Client: What is the target, and where does the antibody meet it?

Consultant: It is a DUF4160 domain-containing protein from the Terrabacteria group, possibly just one domain of it. The modelled site spans several strands and nearby loops, including one rich in histidine and proline.

Client: Here is the target sequence: MCPLLYTNTRVTINYNDHVPPHFHAEYNGNKVLVDIINSKVIKGYFPKRQLKLILAWAEIHKDELMQNWELARSHQPLYRIAPLS

And the starting antibody Fv: VH: QVQLVQSGAEVKKPGSSVKVSCKASGYTFTDYDMNWVRQAPGQGLEWMGRVAPKNGNTDYAEKFKKRVTITADKSTSTAYMELSSLRSEDTAVYYCARDDEDGLTPLYWGQGTLVTVSS VL: EIVLTQSPDFQSVTPKEKVTITCSANSALTWVYWYQQKPDQSPKLWVHGTSKLASGVPSRFSGSGSGTDFTLTINSLEAEDAATYYCHHVENGIDTFGGGTKVEIK

Computed backbone of the complex, before any changes:
């Protein structure tokens, strides 16, 4: 489970998820599933502004998200990823 | 163990509607999305749509968007697919299918419901 | 809208020979899934994320590909492998299946 991206948004990478590399995000009861490699929505819904923010964040932190994905496959602790500044 | 049990076969006239049920057991119903996929005789798989039982949100294939309604009843752990304005081309086996644990792809499938549309 | 085109539609193959099934997309994809379906049965998830075999799938199957072109390969066909195979992708909340490839034993 990754730490909060910024206030009200929760990002998680599950330890037993199957490929392709992806993360889950939640904002005010809305959930979205995001492809890490392409920084694209697989499915789910976020309000427009929050969607733009999570996709920009995912693109900026792609290498860190991929690192956490690989750590999760090995059942190792995940690193925190900085929120948007 | 995950089980999806669908309602029985139906014979319908053109212009009518059909509502197929899919009773889920063996897991927390609200944790996973439910898909509907159909297959006409001798044809391939055709995804129709999905519902998220937790909040009722849906996604529909463009082809079916105007005629299909997919719902979930949390109190009975049952998903429904209703297809209106039936035509002979809608004759098919209709499957419900629950997503895998990651939410990426249909993993557990119901037994299928044959819907026959004939005059 | 994603379109998945499978080739060939149908193959009749001698036992122990190699089977190659292709799935071509109209735009670049990160992954596809593969399903196996036998007559009068529900589909079974066969390959995850392009290349990872589902539980219980024999090692004679392999998946590969990137961009717009993906392949499912059976290195040495067994009688039990006769089935229809479908590729699948999901993007922006919309699932797409390929048209299917039917494999029969010659």
């Amino acid at each position: 489970m990754c730490p909060l991206l910024y206030t009200n948004t929760r990002v998680t990478i599950n330890y037993n998820d199957h490929v392709p590399p992806h993360f889950h995000a939640e904002y005010n009861g809305n959930k979205v599933l995001v492809d890490i490699i392409n920084s694209k929505v697989i499915k789910g819904y976020f309000p427009k502004r929050q969607l733009k923010l999570i996709l920009a964040w995912a693109e900026i932190h792609k290498d860190e998200l991929m690192q956490n994905w690989e750590l999760a496959r090995s059942h190792q602790p995940l690193y925190r990823i900085a929120p948007l500044s | 163990q995950v089980q999806l049990v669908q309602s029985g076969a139906e014979v319908k006239k053109p212009g009518s509607s059909v509502k197929v049920s899919c009773k889920a057991s063996g897991y927390t119903f609200t944790d996973y999305d439910m898909n509907w996929v159909r297959q006409a005789p001798g044809q391939g798989l055709e995804w129709m749509g999905r519902v998220a039982p937790k909040n009722g949100n849906t996604d529909y294939a463009e082809k079916f968007k105007k005629r299909v309604t997919i719902t979930a009843d949390k109190s009975t752990s049952t998903a429904y697919m209703e297809l209106s304005s039936l035509r002979s081309e809608d004759t098919a086996v209709y499957y419900c299918a629950r997503d895998d644990e990651d939410g990426l792809t249909p993993l557990y499938w119901g037994q299928g419901t044959l819907v026959t549309v004939s005059s | 809208e994603i379109v998945l085109t499978q080739s060939p539609d149908f193959q009749s193959v001698t036992p122990k020979e190699k089977v190659t099934i292709t799935c071509s997309a109209n735009s670049a994809l990160t992954w596809v899934y593969w399903y196996q379906q036998k007559p009068d049965q529900s589909p079974k998830l066969w390959v995850h994320g392009t290349s990872k075999l589902a539980s219980g799938v024999p090692s004679r199957f392999s998946g590969s590909g990137s961009g717009t072109d993906f392949t499912l390969t059976i290195n040495s066909l067994e009688a039990e492998d006769a089935a229809t195979y479908y590729c699948h992708h999901v993007e922006n909340g919309i699932d797409t299946f390929g048209g299917g490839t039917k494999v029969e034993i010659k």

Consultant: Numbering runs sequentially along each chain. H: and L: mark the antibody's heavy and light chains, and unprefixed residues are the target's. All structures and binding verdicts here are computed, with no experiment behind them. Each round tests a swap against the incumbent, the best design so far.

Client: Pick the word for the predicted binding of L:W31R: stronger or weaker?

Consultant: Weaker. In CDR-L1, the tryptophan lies against P20, D35 and I42. Arginine keeps the P20 and I42 contacts and forms a salt bridge with D35, while H:D102 shifts its hydrogen bond from H18 to N16. The new charge pair probably cannot replace a broad ring over nonpolar side chains.

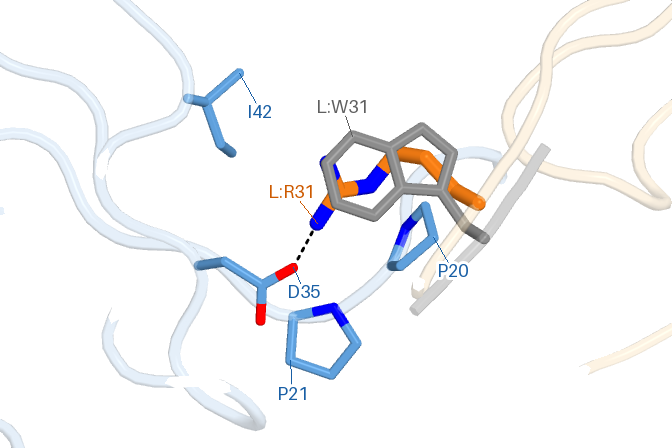
L:W31R beside P20, D35 and I42, with the old side chain gray, the new one orange and target residues blue. These views use one predicted model apiece and draw its polar contacts as dashes; only those that persist from model to model count as bonds in the text.

Client: Is H:L104P predicted to bind better, worse or the same as the incumbent?

Consultant: Worse. This CDR-H3 leucine touches H22, L33 and I42, whereas proline reaches only I42. Neighboring H:G103 also loses its backbone hydrogen bond to K43. Proline likely covers less surface and constrains the loop.

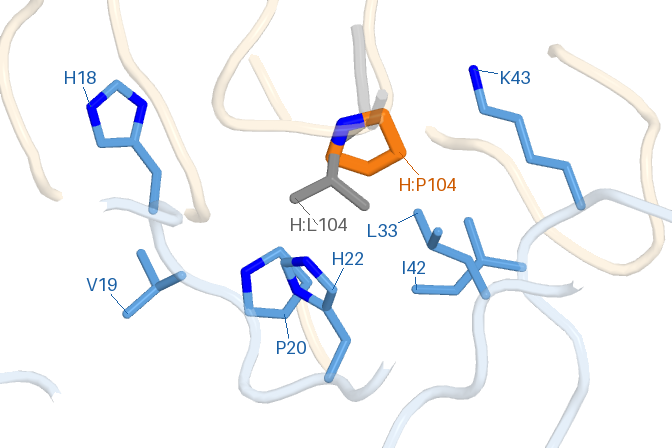
H:L104P with H22, L33, I42 and K43.

Client: With L:G93L, would you expect a stronger or weaker binder?

Consultant: Much weaker. The CDR-L3 glycine makes a backbone-to-backbone hydrogen bond with I42, and with leucine the complex has no reliable modelled arrangement. Such a close approach may leave no room for a bulky side chain.

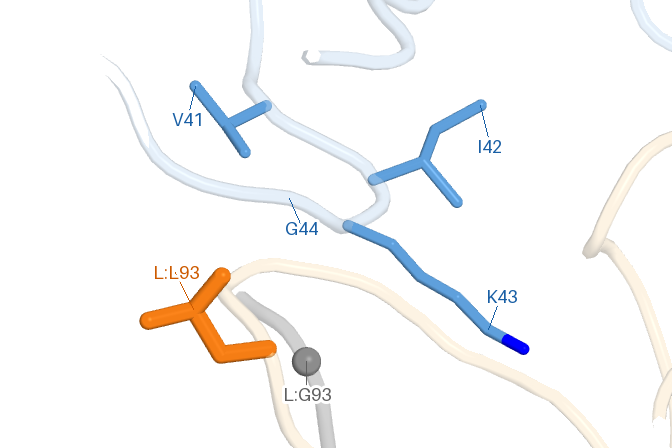
L:G93L near V41, I42 and K43.

Client: Stronger or weaker for L:N92E, by prediction?

Consultant: Neither; about equal, so the incumbent stays. Both residues pair their backbone with V41 and I42, which suggests the side chain matters little. Adjacent L:E91 gains a salt bridge with K40, without evident benefit.

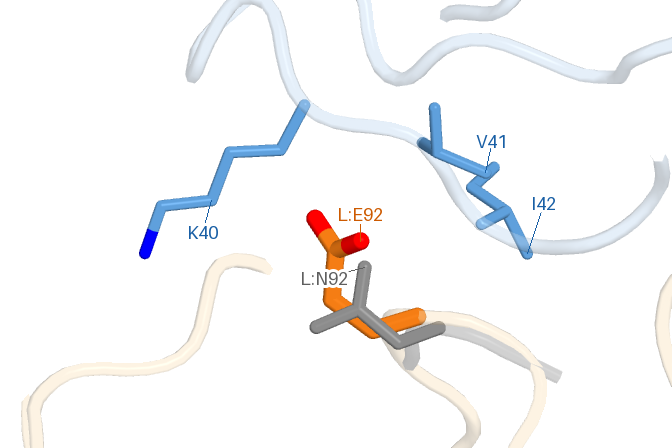
L:N92E alongside K40, V41 and I42.

Client: Does L:Y33N come out better, worse or the same for modelled binding?

Consultant: Far worse. The CDR-L1 tyrosine rests against P20, and the asparagine variant finds no convincing placement on the target. A small amide presumably cannot supply the ring's reach and surface.

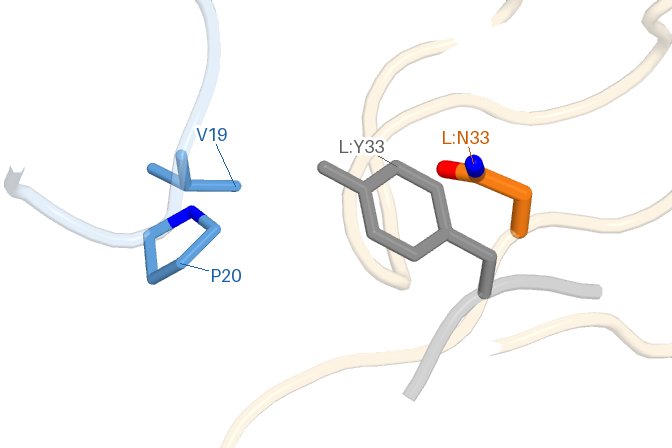
L:Y33N next to V19 and P20.

Client: If H:D102Q were made, would the predicted binder be stronger or weaker?

Consultant: Stronger, and it becomes the incumbent. The CDR-H3 aspartate touches H18 and H22 and hydrogen-bonds to the H18 backbone, but sits against the equally negative D17. Glutamine still touches both histidines, leaves D17 and hydrogen-bonds to H22. Relief of repulsion and longer reach plausibly both help, although L:W31 loses touch with D35.

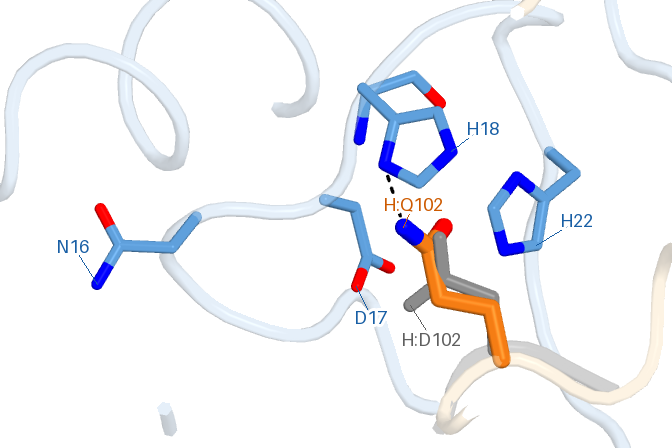
H:D102Q among N16, D17, H18 and H22.

Client: Which word fits the predicted binding of H:Q102N, stronger or weaker?

Consultant: Weaker. Asparagine touches only D17, giving up the histidine contacts and the hydrogen bond to H22. It is the same amide with one carbon less, so neutrality alone seems insufficient and length appears to count. Glutamine stays.

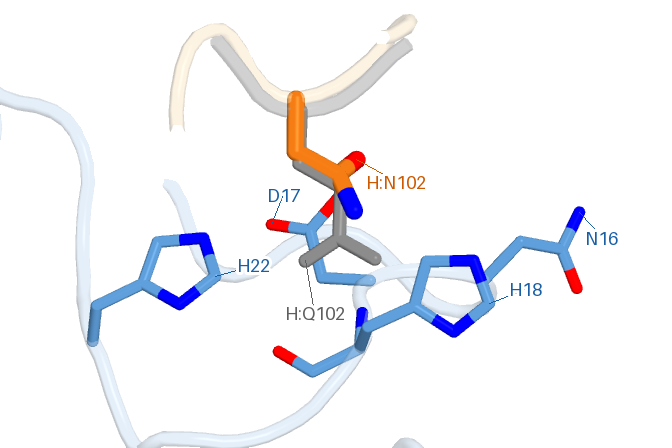
H:Q102N with D17, H18 and H22.

Client: Is L:G49L better, worse or the same as the incumbent in the predictions?

Consultant: Worse. This CDR-L2 glycine only grazes V19. Leucine meets H18, V19 and P20, while H:Q102 and H:L104 also reach V19 and L:Y33 bonds to the H18 backbone. These added contacts do not explain the decline.

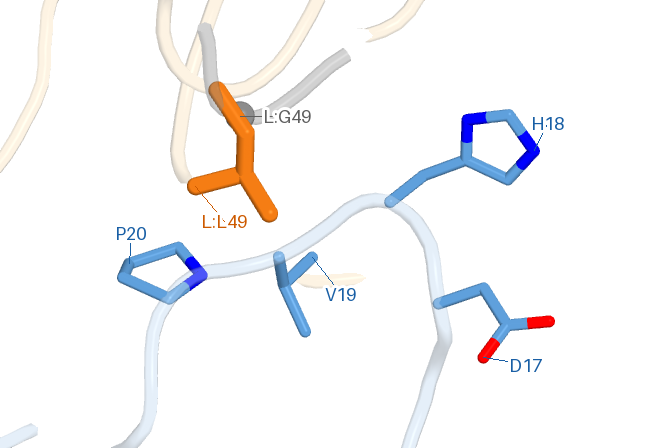
L:G49L facing H18, V19 and P20.

Client: Would you expect L:H48K to give a stronger or weaker binder?

Consultant: Stronger, so it joins H:D102Q in the incumbent. The framework histidine touches H18 and hydrogen-bonds to it. Lysine gives up that bond but keeps the contact and forms a salt bridge with D17, while H:Q102 gains a hydrogen bond to H24. A long, positive side chain seems well suited to this acidic spot.

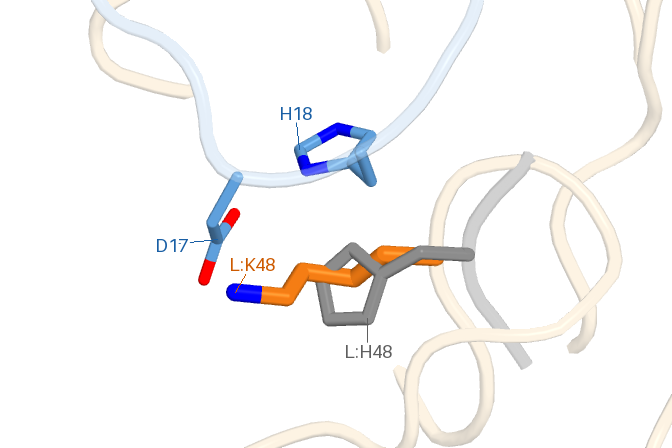
L:H48K beside D17 and H18.

Client: Choose for H:G103F: stronger or weaker predicted binding?

Consultant: Much weaker. The backbone hydrogen bond from this CDR-H3 position to K43 survives, but the damage lies elsewhere. The salt bridges from H:D33 to K43 and from L:K48 to D17 disappear, as does the H:Q102 bond to H24. Accommodating the ring probably shifts the wider interface.

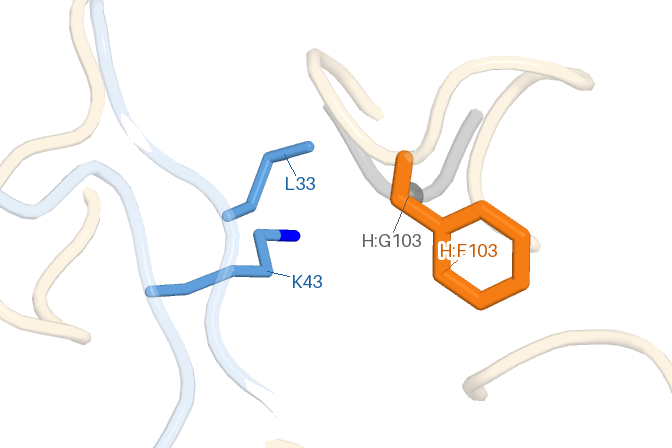
H:G103F near L33 and K43.

Client: Is L:N92G modelled as binding better, worse or the same?

Consultant: About the same, and asparagine is kept. Glycine preserves the backbone hydrogen bonds with V41 and I42. Together with the glutamate result, this suggests the position works through its main chain.

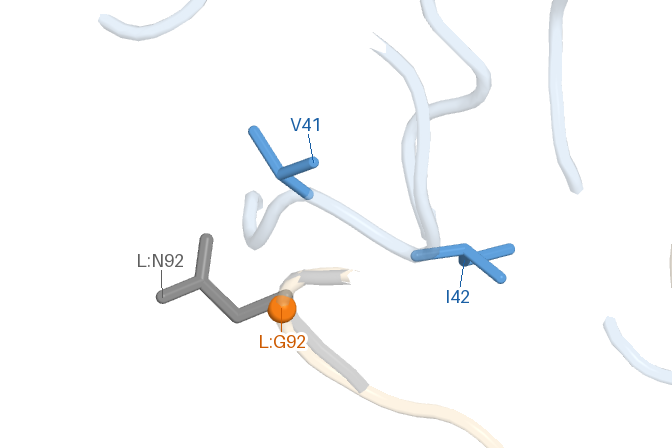
L:N92G alongside V41 and I42.

Client: If we make H:R50Y, is the expected binding stronger or weaker?

Consultant: Weaker. The CDR-H2 arginine lies against K43 even though both are positive. Tyrosine keeps the contact without the repulsion, and H:L104 touches L33, but H:G103 loses its bond to K43. Arginine may help organize the surroundings of that lysine.

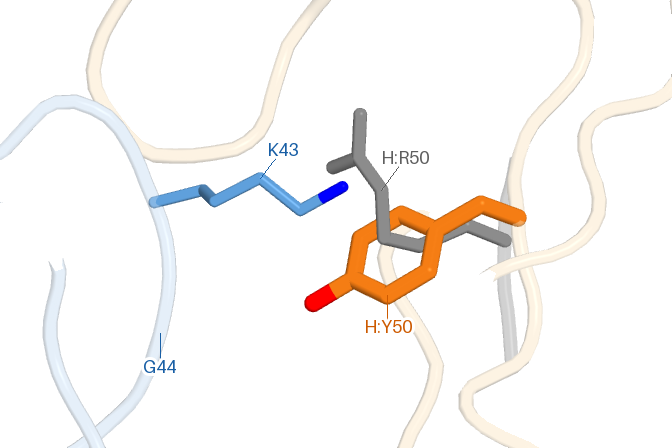
H:R50Y by K43 and G44.

Client: And the word for H:R50K's predicted binding, stronger or weaker?

Consultant: Weaker. Lysine leaves a positive charge near K43 but loses the snug contact. As neither replacement matches arginine, its particular shape may matter more than charge alone.

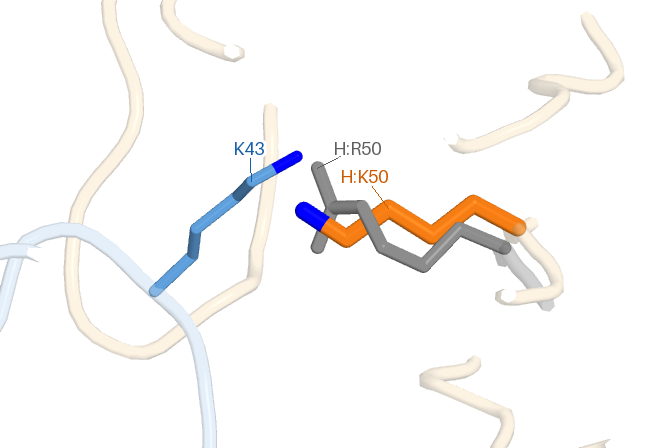
H:R50K next to K43.

Client: Is L:V90A predicted to be better, worse or the same as the incumbent?

Consultant: Far worse. The CDR-L3 valine sits against I42, and with alanine no dependable binding arrangement emerges. Trimming the branched side chain likely leaves a gap in the nonpolar cluster around I42.

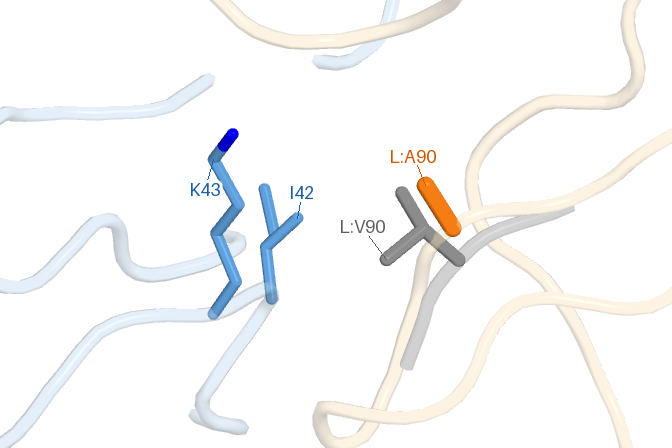
L:V90A, laid onto the earlier design's pose, with I42 and K43.

Client: Would L:Y33K give a stronger or weaker binder in the model?

Consultant: Much weaker. In the current incumbent, the tyrosine touches H18 and hydrogen-bonds to it, whereas lysine holds no lasting contact with the target. H:L104 and L:T30 find other contacts, but both leave P20, and L:T30 loses its bond to N38. As with asparagine, losing the ring seems to undermine the hold on this loop.

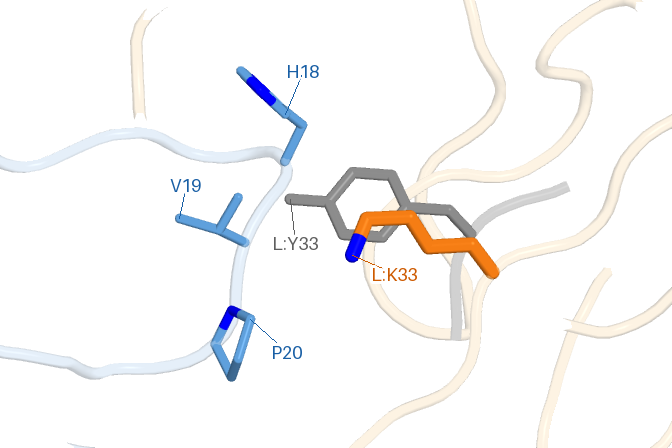
L:Y33K near H18, V19 and P20.

Client: Which design comes out best overall?

Consultant: The one carrying H:D102Q and L:H48K. It is predicted to bind far better than the start, with moderate confidence in the modelled interface. Its sequence is: VH: QVQLVQSGAEVKKPGSSVKVSCKASGYTFTDYDMNWVRQAPGQGLEWMGRVAPKNGNTDYAEKFKKRVTITADKSTSTAYMELSSLRSEDTAVYYCARDDEQGLTPLYWGQGTLVTVSS VL: EIVLTQSPDFQSVTPKEKVTITCSANSALTWVYWYQQKPDQSPKLWVKGTSKLASGVPSRFSGSGSGTDFTLTINSLEAEDAATYYCHHVENGIDTFGGGTKVEIK

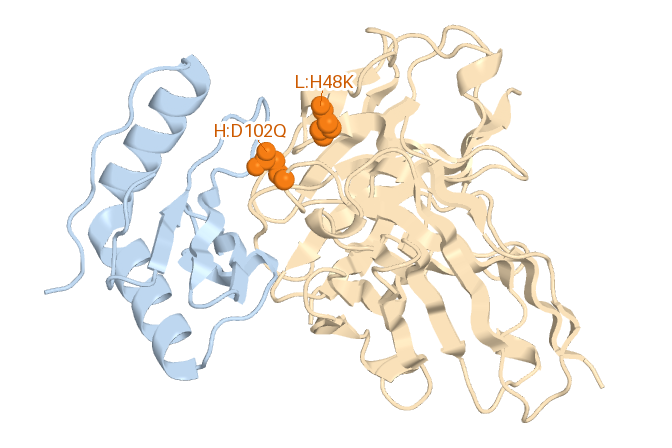
The final complex, with the target pale blue, the binder pale orange and the side chains from H:D102Q and L:H48K as orange spheres.

Client: So what does this target want from a binder?

Consultant: The predictions favor nonpolar cover for P20 and I42: tryptophan at L:31 and leucine at H:104 over both, and valine at L:90 against I42. Around D17 and the histidines, they favor lysine at L:48 to pair with the acid, tyrosine at L:33 against H18, and the long, neutral glutamine at H:102 to reach H22 and H24.

Along V41 to K43, backbone hydrogen bonds from L:92, L:93 and H:103 carry the interface, with L:92 tolerating both swaps tried. K43 also pairs with H:D33 and H:D99, and arginine remains preferred beside it at H:50. L:T30 hydrogen-bonds to D35 and N38, though neither it nor those aspartates is tested.

The predictions argue against bulk at the glycines L:49, L:93 and H:103, an acid or shorter amide at H:102, proline at H:104, trimming L:V90, and trading the CDR-L1 rings for polar or charged side chains. An extra contact or salt bridge does not by itself improve predicted binding.